The starting design is a 71-residue, three-helix minibinder aimed at a DNA-binding ferritin-like protein (Dps family) from Actinomycetes.

Target: MNNLLNRLVGDKKAWKRMEARAAELPADYRTVYSEMKSYMWRFTAGDGMDIVAILRDVLDLFETEAAAGRPVVEVTGTDLAAFCDAWLPEQHDAYRDKLRANLNEVAQKLS

Starting design: MSEIERLLEEIDSNLEEIEKLAGGNENLVEFVYYMVMDLLSKADKAEDEKVKVAKLKEINDQLKEIIKRLQ

The predicted pose of the binder on its target:
């Protein structure tokens, strides 16, 4: 019986190669990389941002730093959200900018 | 058909709709497939069927949001 992943993924070799690279990381890096993916999926839906390229670059960094023997927290710091945000384009804040602009427009009309 | 099978068929249907709506935007399609593959891998690892079902429902909710933004 085909499992869930095989049924939908099929022969997506690029994704499989990235996941195989991630699986070779030390445990602390694997945990952080997995959580970074979950975080990034929530902010980039629908606009075609090149998040896959960002994740590949993160993976390159993690492989280098892990090979140097550095603990993952020395690479990312303890504010992991800030680390993730630094990789994301400014447009991840565009939604918030629109909300702020709309609110400020209301105040201008009252003044 | 089981609830898990129904949810998987729903995911497949939503992916087909996104591919149609994407209109050749290859970065969007690649993003959606990577997101779904990652989330499905996590759902597959869940031992509790209730957790697995909940994760599958969350995937479909995210896909529906993407479809809404593309329309």
């Amino acid at each position: 019986m085909n499992n869930l992943l095989n049924r939908l993924v099929g022969d997506k070799k690029a994704w499989k190669r990235m996941e195989a690279r991630a699986a070779e990381l030390p445990a602390d890096y694997r945990t952080v990389y997995s959580e970074m993916k979950s975080y990034m999926w929530r902010f980039t839906a629908g606009d075609g941002m090149d998040i896959v390229a960002i994740l590949r670059d993160v993976l390159d960094l993690f492989e280098t730093e892990a090979a140097a023997g550095r603990p993952v927290v020395e690479v990312t710091g303890t504010d992991l959200a800030a680390f993730c945000d630094a990789w994301l384009p400014e447009q991840h804040d565009a939604y918030r900018d629109k909300l702020r602009a709309n609110l400020n427009e209301v105040a201008q009309k009252l003044s | 058909m089981s609830e898990i099978e129904r949810l998987l068929e729903e995911i497949d249907s939503n992916l087909e709709e996104i591919e149609k709506l994407a209109g050749g935007n290859e970065n969007l399609v690649e993003f959606v497939y990577y997101m779904v593959m990652d989330l499905l891998s996590k759902a597959d690892k869940a031992e509790d069927e209730k957790v697995k079902v909940a994760k599958l429902k969350e995937i479909n909710d995210q896909l529906k949001e993407i479809i809404k933004r593309l329309q």

The binder's second helix makes most of the contacts, lying against target Trp15 and Trp41, while its third helix reaches target Ala45. All structures and binding outcomes here are computed predictions, not measurements. Replacements are always in the binder, and each design is built from and compared with the best design so far.

## Design 1

How do leucine 8 to phenylalanine, aspartate 12 to tyrosine and methionine 35 to isoleucine rate for binding? Leu8 touches target Leu4, Met35 touches target Trp41, and Asp12 has no steady contact.

Result: Harmful, most likely. The binder has no reliable modeled placement, so the cause is unclear.

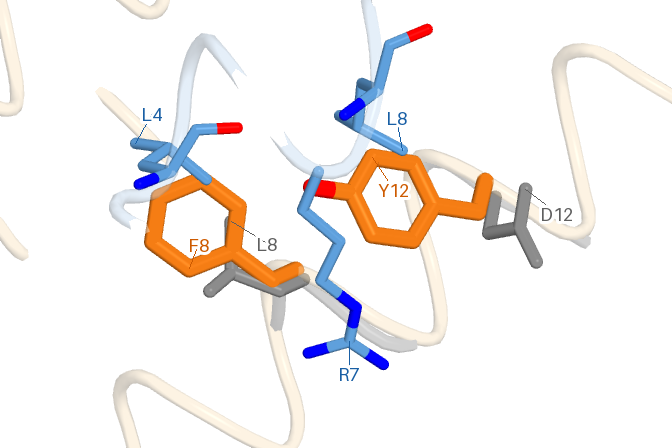
Tyr12 and Phe8 overlaid on the earlier pose near target Leu4, Arg7 and Leu8, with old side chains gray, new ones orange and target residues blue. Dashes in these pictures mark polar contacts in a single prediction; the text follows the consensus of the predictions, so the two can differ.

## Design 2

Would leucine 28 to isoleucine, tyrosine 33 to isoleucine and methionine 37 to phenylalanine make the binder better? Leu28 touches target Gly46 and Gly48, Tyr33 meets Lys12, and Met37 meets Lys12 and Trp15.

Result: Probably not; it looks unchanged. The binder shifts, Ile28 loses contact, Ile33 meets target Leu8 and Phe37 keeps Trp15. Gains may offset losses, and the starting design stays.

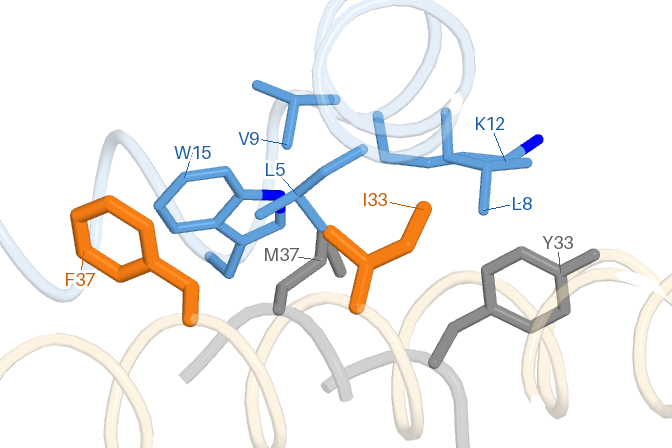
Phe37 and Ile33 near target Leu8, Lys12 and Trp15.

## Design 3

Do phenylalanine 31 to histidine, aspartate 38 to tryptophan and arginine 69 to glutamine weaken binding? Phe31 contacts target Trp41, Thr44, Ala45 and Ile51. Asp38 pairs with target Lys37 and hydrogen-bonds to Trp41; Arg69 bonds to Ala45's backbone.

Result: Yes, predicted binding is much weaker, with no dependable pose. Losing Asp38's salt bridge may contribute.

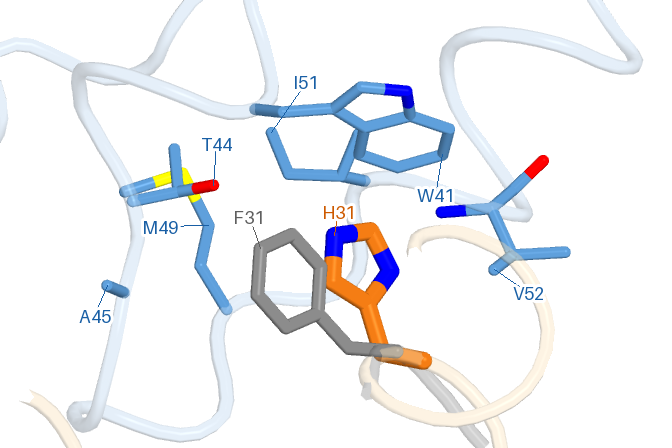
His31 overlaid on the earlier pose near target Trp41 and Ile51.

## Design 4

Are asparagine 25 to threonine, methionine 35 to leucine, lysine 42 to histidine and isoleucine 66 to lysine deleterious? Asn25 lacks steady contacts. Met35 touches target Trp41, Lys42 hydrogen-bonds to Ser34 and Ser38, and Ile66 touches Ala45.

Result: Yes, they are predicted to be deleterious. The placement is uncertain, though histidine may be too short to reach the serines.

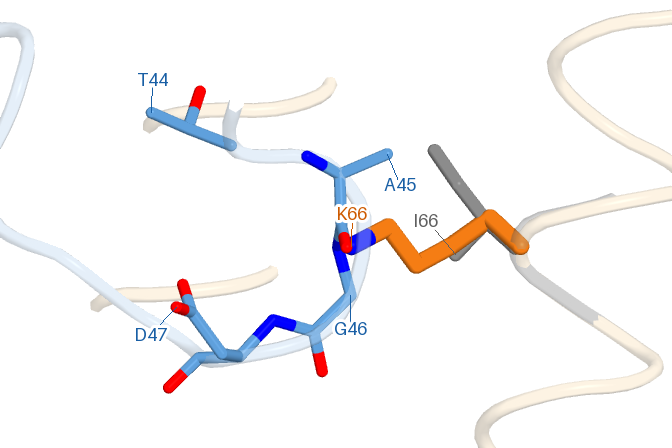
Lys66 overlaid on the earlier pose near target Thr44 and Ala45.

## Design 5

How do glutamate 9 to lysine, isoleucine 11 to histidine, asparagine 25 to histidine and tyrosine 34 to glutamate rate? Only Tyr34 makes steady contact, with target Trp15, Met18 and Val52.

Result: Harmful, most likely. No convincing pose emerges; a carboxylate probably suits this hydrophobic patch poorly.

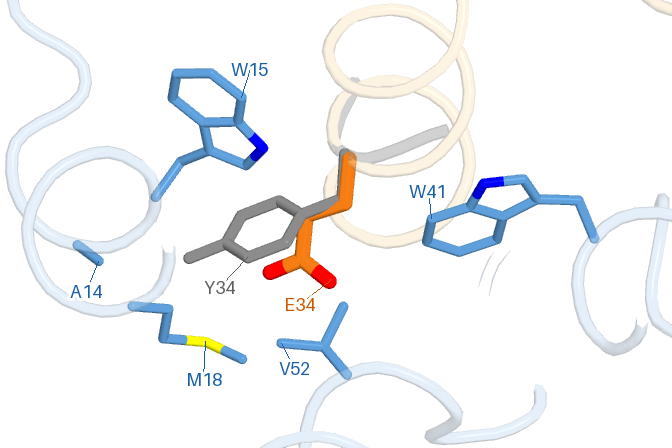
Glu34 overlaid on the earlier pose near target Trp15, Met18 and Val52.

## Design 6

Would valine 32 to alanine, methionine 37 to phenylalanine and lysine 42 to arginine improve the binder? Val32 has no steady partner, Met37 touches target Lys12 and Trp15, and Lys42 bonds to Ser34 and Ser38.

Result: Probably, yes, and greatly; this becomes the best design so far. In a shifted pose, Phe37 lies against target Leu5, Leu8 and Trp15, while Arg42 adds a bond to Ser34's side chain. Ala32 makes no steady contact. Broader packing and arginine's extra hydrogen-bond donors may both help, although Phe37 brought no net gain in design 2.

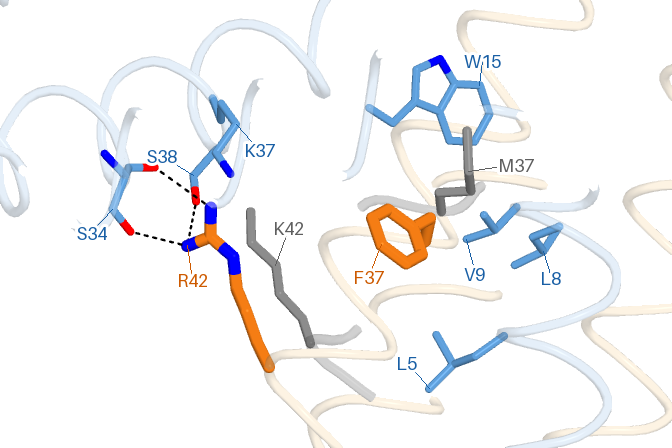
Phe37 and Arg42 near target Leu5, Leu8, Trp15, Ser34 and Ser38.

## Design 7

Do phenylalanine 31 to histidine, tyrosine 34 to histidine and methionine 35 to phenylalanine weaken binding? All three touch target Trp41; Phe31 also meets Met40, Met49 and Ile51, and Tyr34 meets Trp15, Met18 and Val52.

Result: Yes, predicted binding falls sharply, and the pose is unresolved. The histidines may be too polar here.

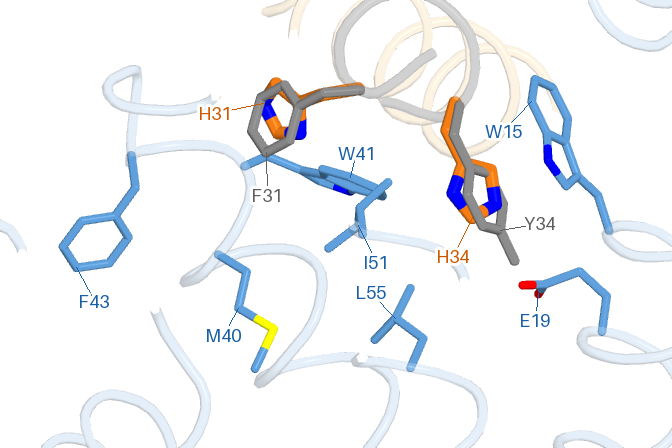
His31 and His34 overlaid on the earlier pose near target Trp15 and Trp41.

## Design 8

Are glutamate 30 to tyrosine, tyrosine 34 to glycine, leucine 40 to phenylalanine and arginine 69 to glutamate deleterious? Glu30 touches target Val52 near the like-charged Asp50, Tyr34 spans Trp15 and Trp41, Leu40 meets Leu4, Leu5 and Leu8, and Arg69 grazes Thr44.

Result: Yes, severely so in the prediction, with no trustworthy placement. Glycine removes a central ring and may destabilize the helix.

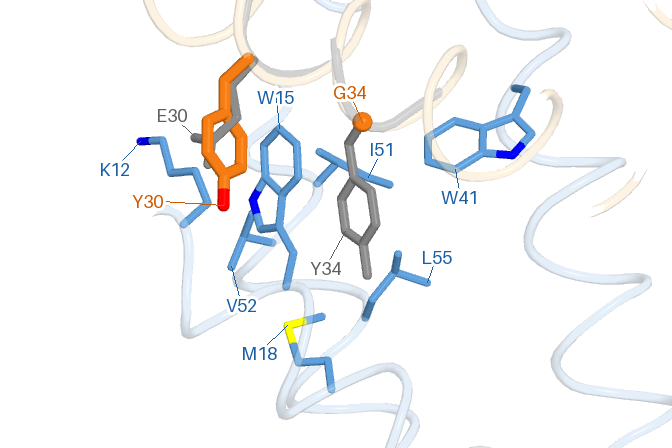
Tyr30 and Gly34 overlaid on the earlier pose near target Trp15 and Val52.

## Design 9

How do asparagine 27 to serine, phenylalanine 31 to tyrosine, tyrosine 33 to phenylalanine and glutamine 62 to arginine rate? Asn27 touches target Met49 and Asp50, Phe31 sits by Trp41 and Ile51, and Gln62 meets Arg42. Tyr33 lacks steady contact.

Result: Very harmful, most likely. Ser27 bonds to target Asp50 and Phe33 gains packing, but Tyr31 loses Met40 and Met49. Arg62 sits beside the target's Arg42, where repulsion may outweigh the gains.

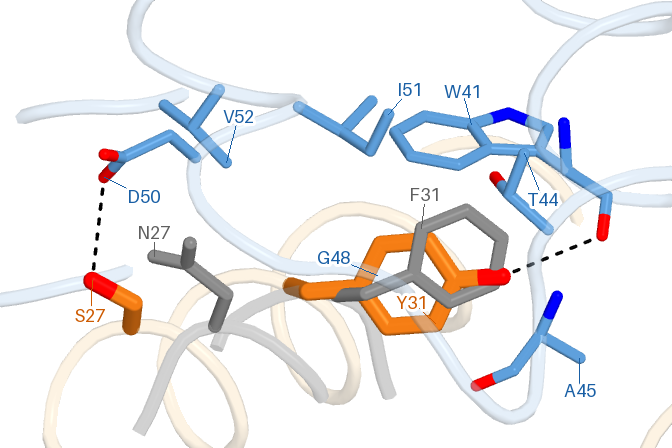
Tyr31 and Ser27 near target Trp41, Asp50 and Ile51.

## Design 10

Would tyrosine 34 to phenylalanine, methionine 35 to isoleucine and leucine 40 to tryptophan improve the binder? Tyr34 and Met35 share target Trp41, and Leu40 touches Leu4, Leu5 and Leu8.

Result: Probably not; it looks far worse. The pose is uncertain, but tryptophan may crowd the target's leucines.

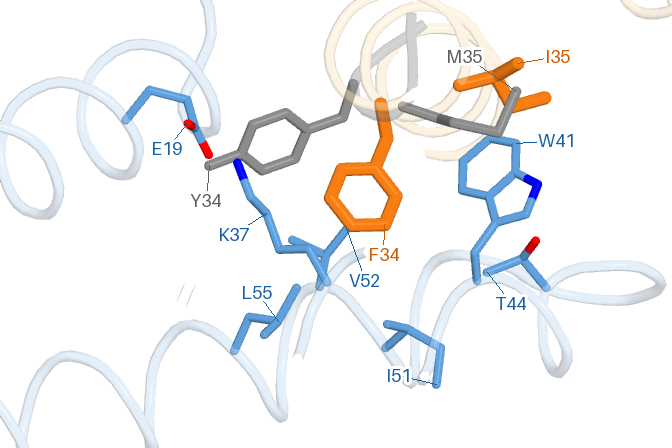
Phe34 and Ile35 near target Trp41 and Val52.

## Design 11

Do phenylalanine 31 to leucine, leucine 39 to tyrosine and glutamine 62 to serine weaken binding? Phe31 and Leu39 contact target Trp41, and Gln62 contacts target Arg42.

Result: Yes, modeled binding is much weaker. Without a reliable pose, contacts cannot explain why.

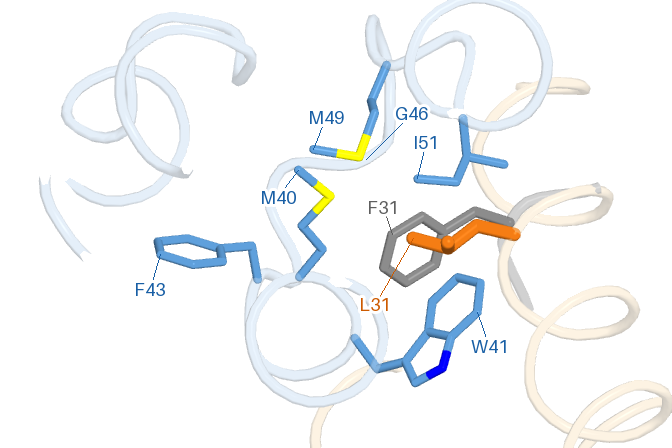
Leu31 overlaid on the earlier pose near target Trp41, Met49 and Ile51.

## Design 12

Are glutamate 30 to tyrosine, methionine 35 to leucine and isoleucine 66 to valine deleterious? Glu30 touches target Val52, Met35 touches Trp41, and Ile66 has no steady partner.

Result: Yes, strongly, the prediction suggests, and no clear placement emerges. Unbranched methionine may fit against target Trp41 better than the alternatives tried.

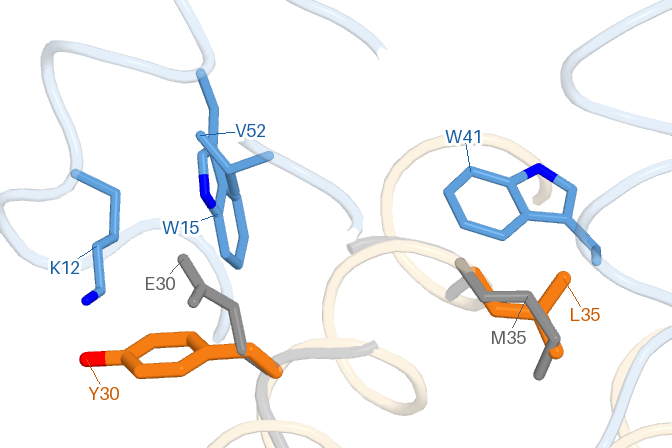
Tyr30 and Leu35 overlaid on the earlier pose near target Trp41 and Val52.

## Design 13

How do leucine 39 to valine, leucine 40 to tyrosine and arginine 42 to threonine rate? Leu39 touches target Trp41, Leu40 meets the target's leucine patch, and Arg42 bonds to Ser34 and Ser38.

Result: Very harmful, most likely. The pose is unreliable; threonine probably cannot match arginine's reach.

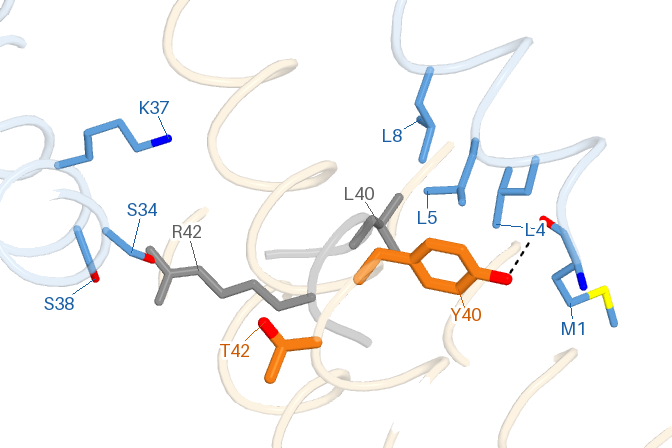
Tyr40 and Thr42 near target Leu5, Leu8, Ser34 and Ser38.

## Design 14

Would aspartate 12 to asparagine, tyrosine 33 to valine and phenylalanine 37 to tyrosine improve the binder? Asp12 grazes target Arg7, Tyr33 lacks steady contact, and Phe37 touches Leu5, Leu8 and Trp15.

Result: Probably not; it looks unchanged, so design 6 stays. Asn12 bonds to target Leu4's backbone, Val33 meets Leu8, and Tyr37 keeps Leu5 and Trp15, suggesting that either ring serves.

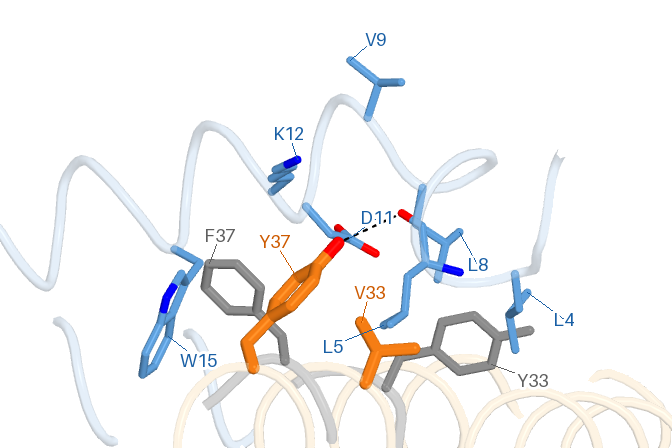
Tyr37 and Val33 near target Leu5, Leu8 and Trp15.

## Design 15

Do asparagine 25 to histidine, phenylalanine 37 to glycine, glutamate 65 to methionine and arginine 69 to phenylalanine weaken binding? Phe37 rests on target Leu5, Leu8 and Trp15, Asn25 grazes Gly46, and Arg69 grazes Thr44. Glu65 lacks steady contact.

Result: Yes, predicted binding is far weaker. The binder shifts, and all four new residues only brush the target. Losing the ring at 37 probably leaves hydrophobic surface uncovered.

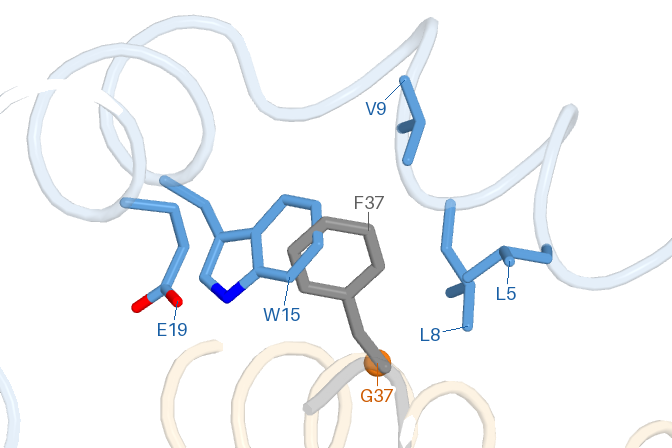
Gly37 near target Leu5, Leu8 and Trp15.

## Design 16

Are aspartate 12 to leucine, asparagine 27 to lysine, phenylalanine 31 to alanine and aspartate 61 to serine deleterious? Asp12 grazes target Arg7, Asn27 touches Met49 and Asp50, and Phe31 contacts Met40, Trp41, Met49 and Ile51. Asp61 lacks steady contact.

Result: No; they are predicted to be advantageous, giving a new best design so far. Lys27 forms a salt bridge with target Asp50, Leu12 and Ala31 make only light contact, and Ser61 has no steady partner. The charge pair may help, and alanine may let binder Leu28 settle onto target Thr44, but neither effect is isolated.

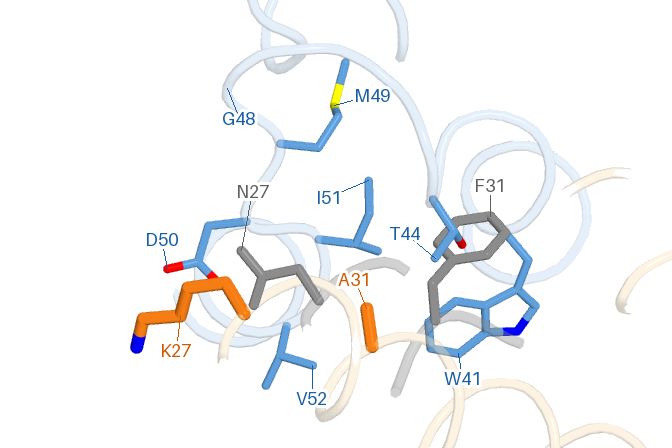
Ala31 and Lys27 near target Trp41, Thr44 and Asp50.

## Design 17

How do lysine 27 to arginine, leucine 40 to phenylalanine and glutamine 62 to alanine rate? Lys27 pairs with target Asp50, Leu40 touches Leu5 and Leu8, and Gln62 grazes Trp41 and Arg42.

Result: Very harmful, most likely. Arg27 keeps the salt bridge, but Phe40 and Ala62 have no steady contacts. A ring at 40 probably fits the target's leucines poorly.

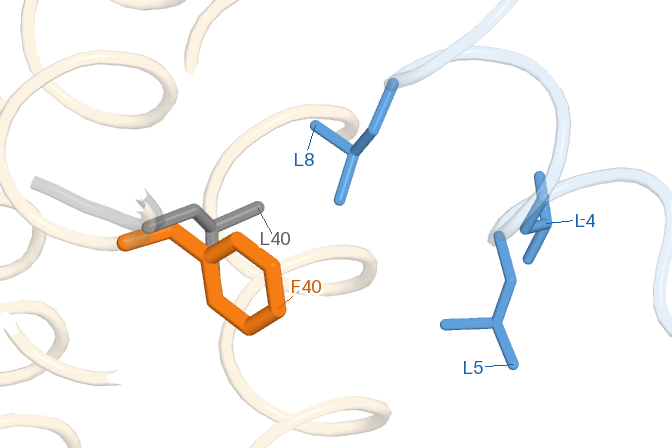
Phe40 near target Leu4, Leu5 and Leu8.

## What the predictions favor

Design 16, which carries forward the replacements from design 6, is the best overall and is predicted to bind far better than the start.

Final design: MSEIERLLEEILSNLEEIEKLAGGNEKLVEAAYYMVFDLLSRADKAEDEKVKVAKLKEINSQLKEIIKRLQ

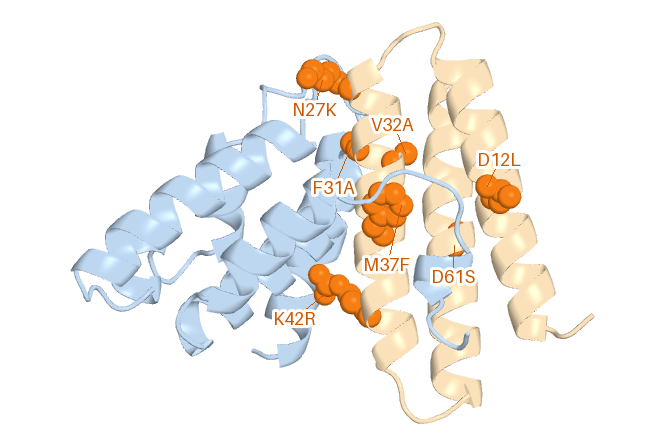
The final complex, with the target pale blue, the binder pale orange and the changed side chains as orange spheres.

The predictions favor a second helix with a hydrophobic center: Tyr34 spanning target Trp15 and Trp41, Met35 and Leu39 against Trp41, and Leu40 against Leu5 and Leu8. Position 37 suits phenylalanine or tyrosine over target Trp15, while alanine suffices at 31. Around this center, they favor Lys27 pairing with target Asp50, Asp38 pairing with target Lys37, and Arg42 reaching target Ser34 and Ser38.

They disfavor aromatic rings at 40, glycine at 37, histidine at 31, shorter side chains at 42, and replacing Tyr34 or Met35. Because replacements always came in groups, these preferences are inferred from patterns across designs.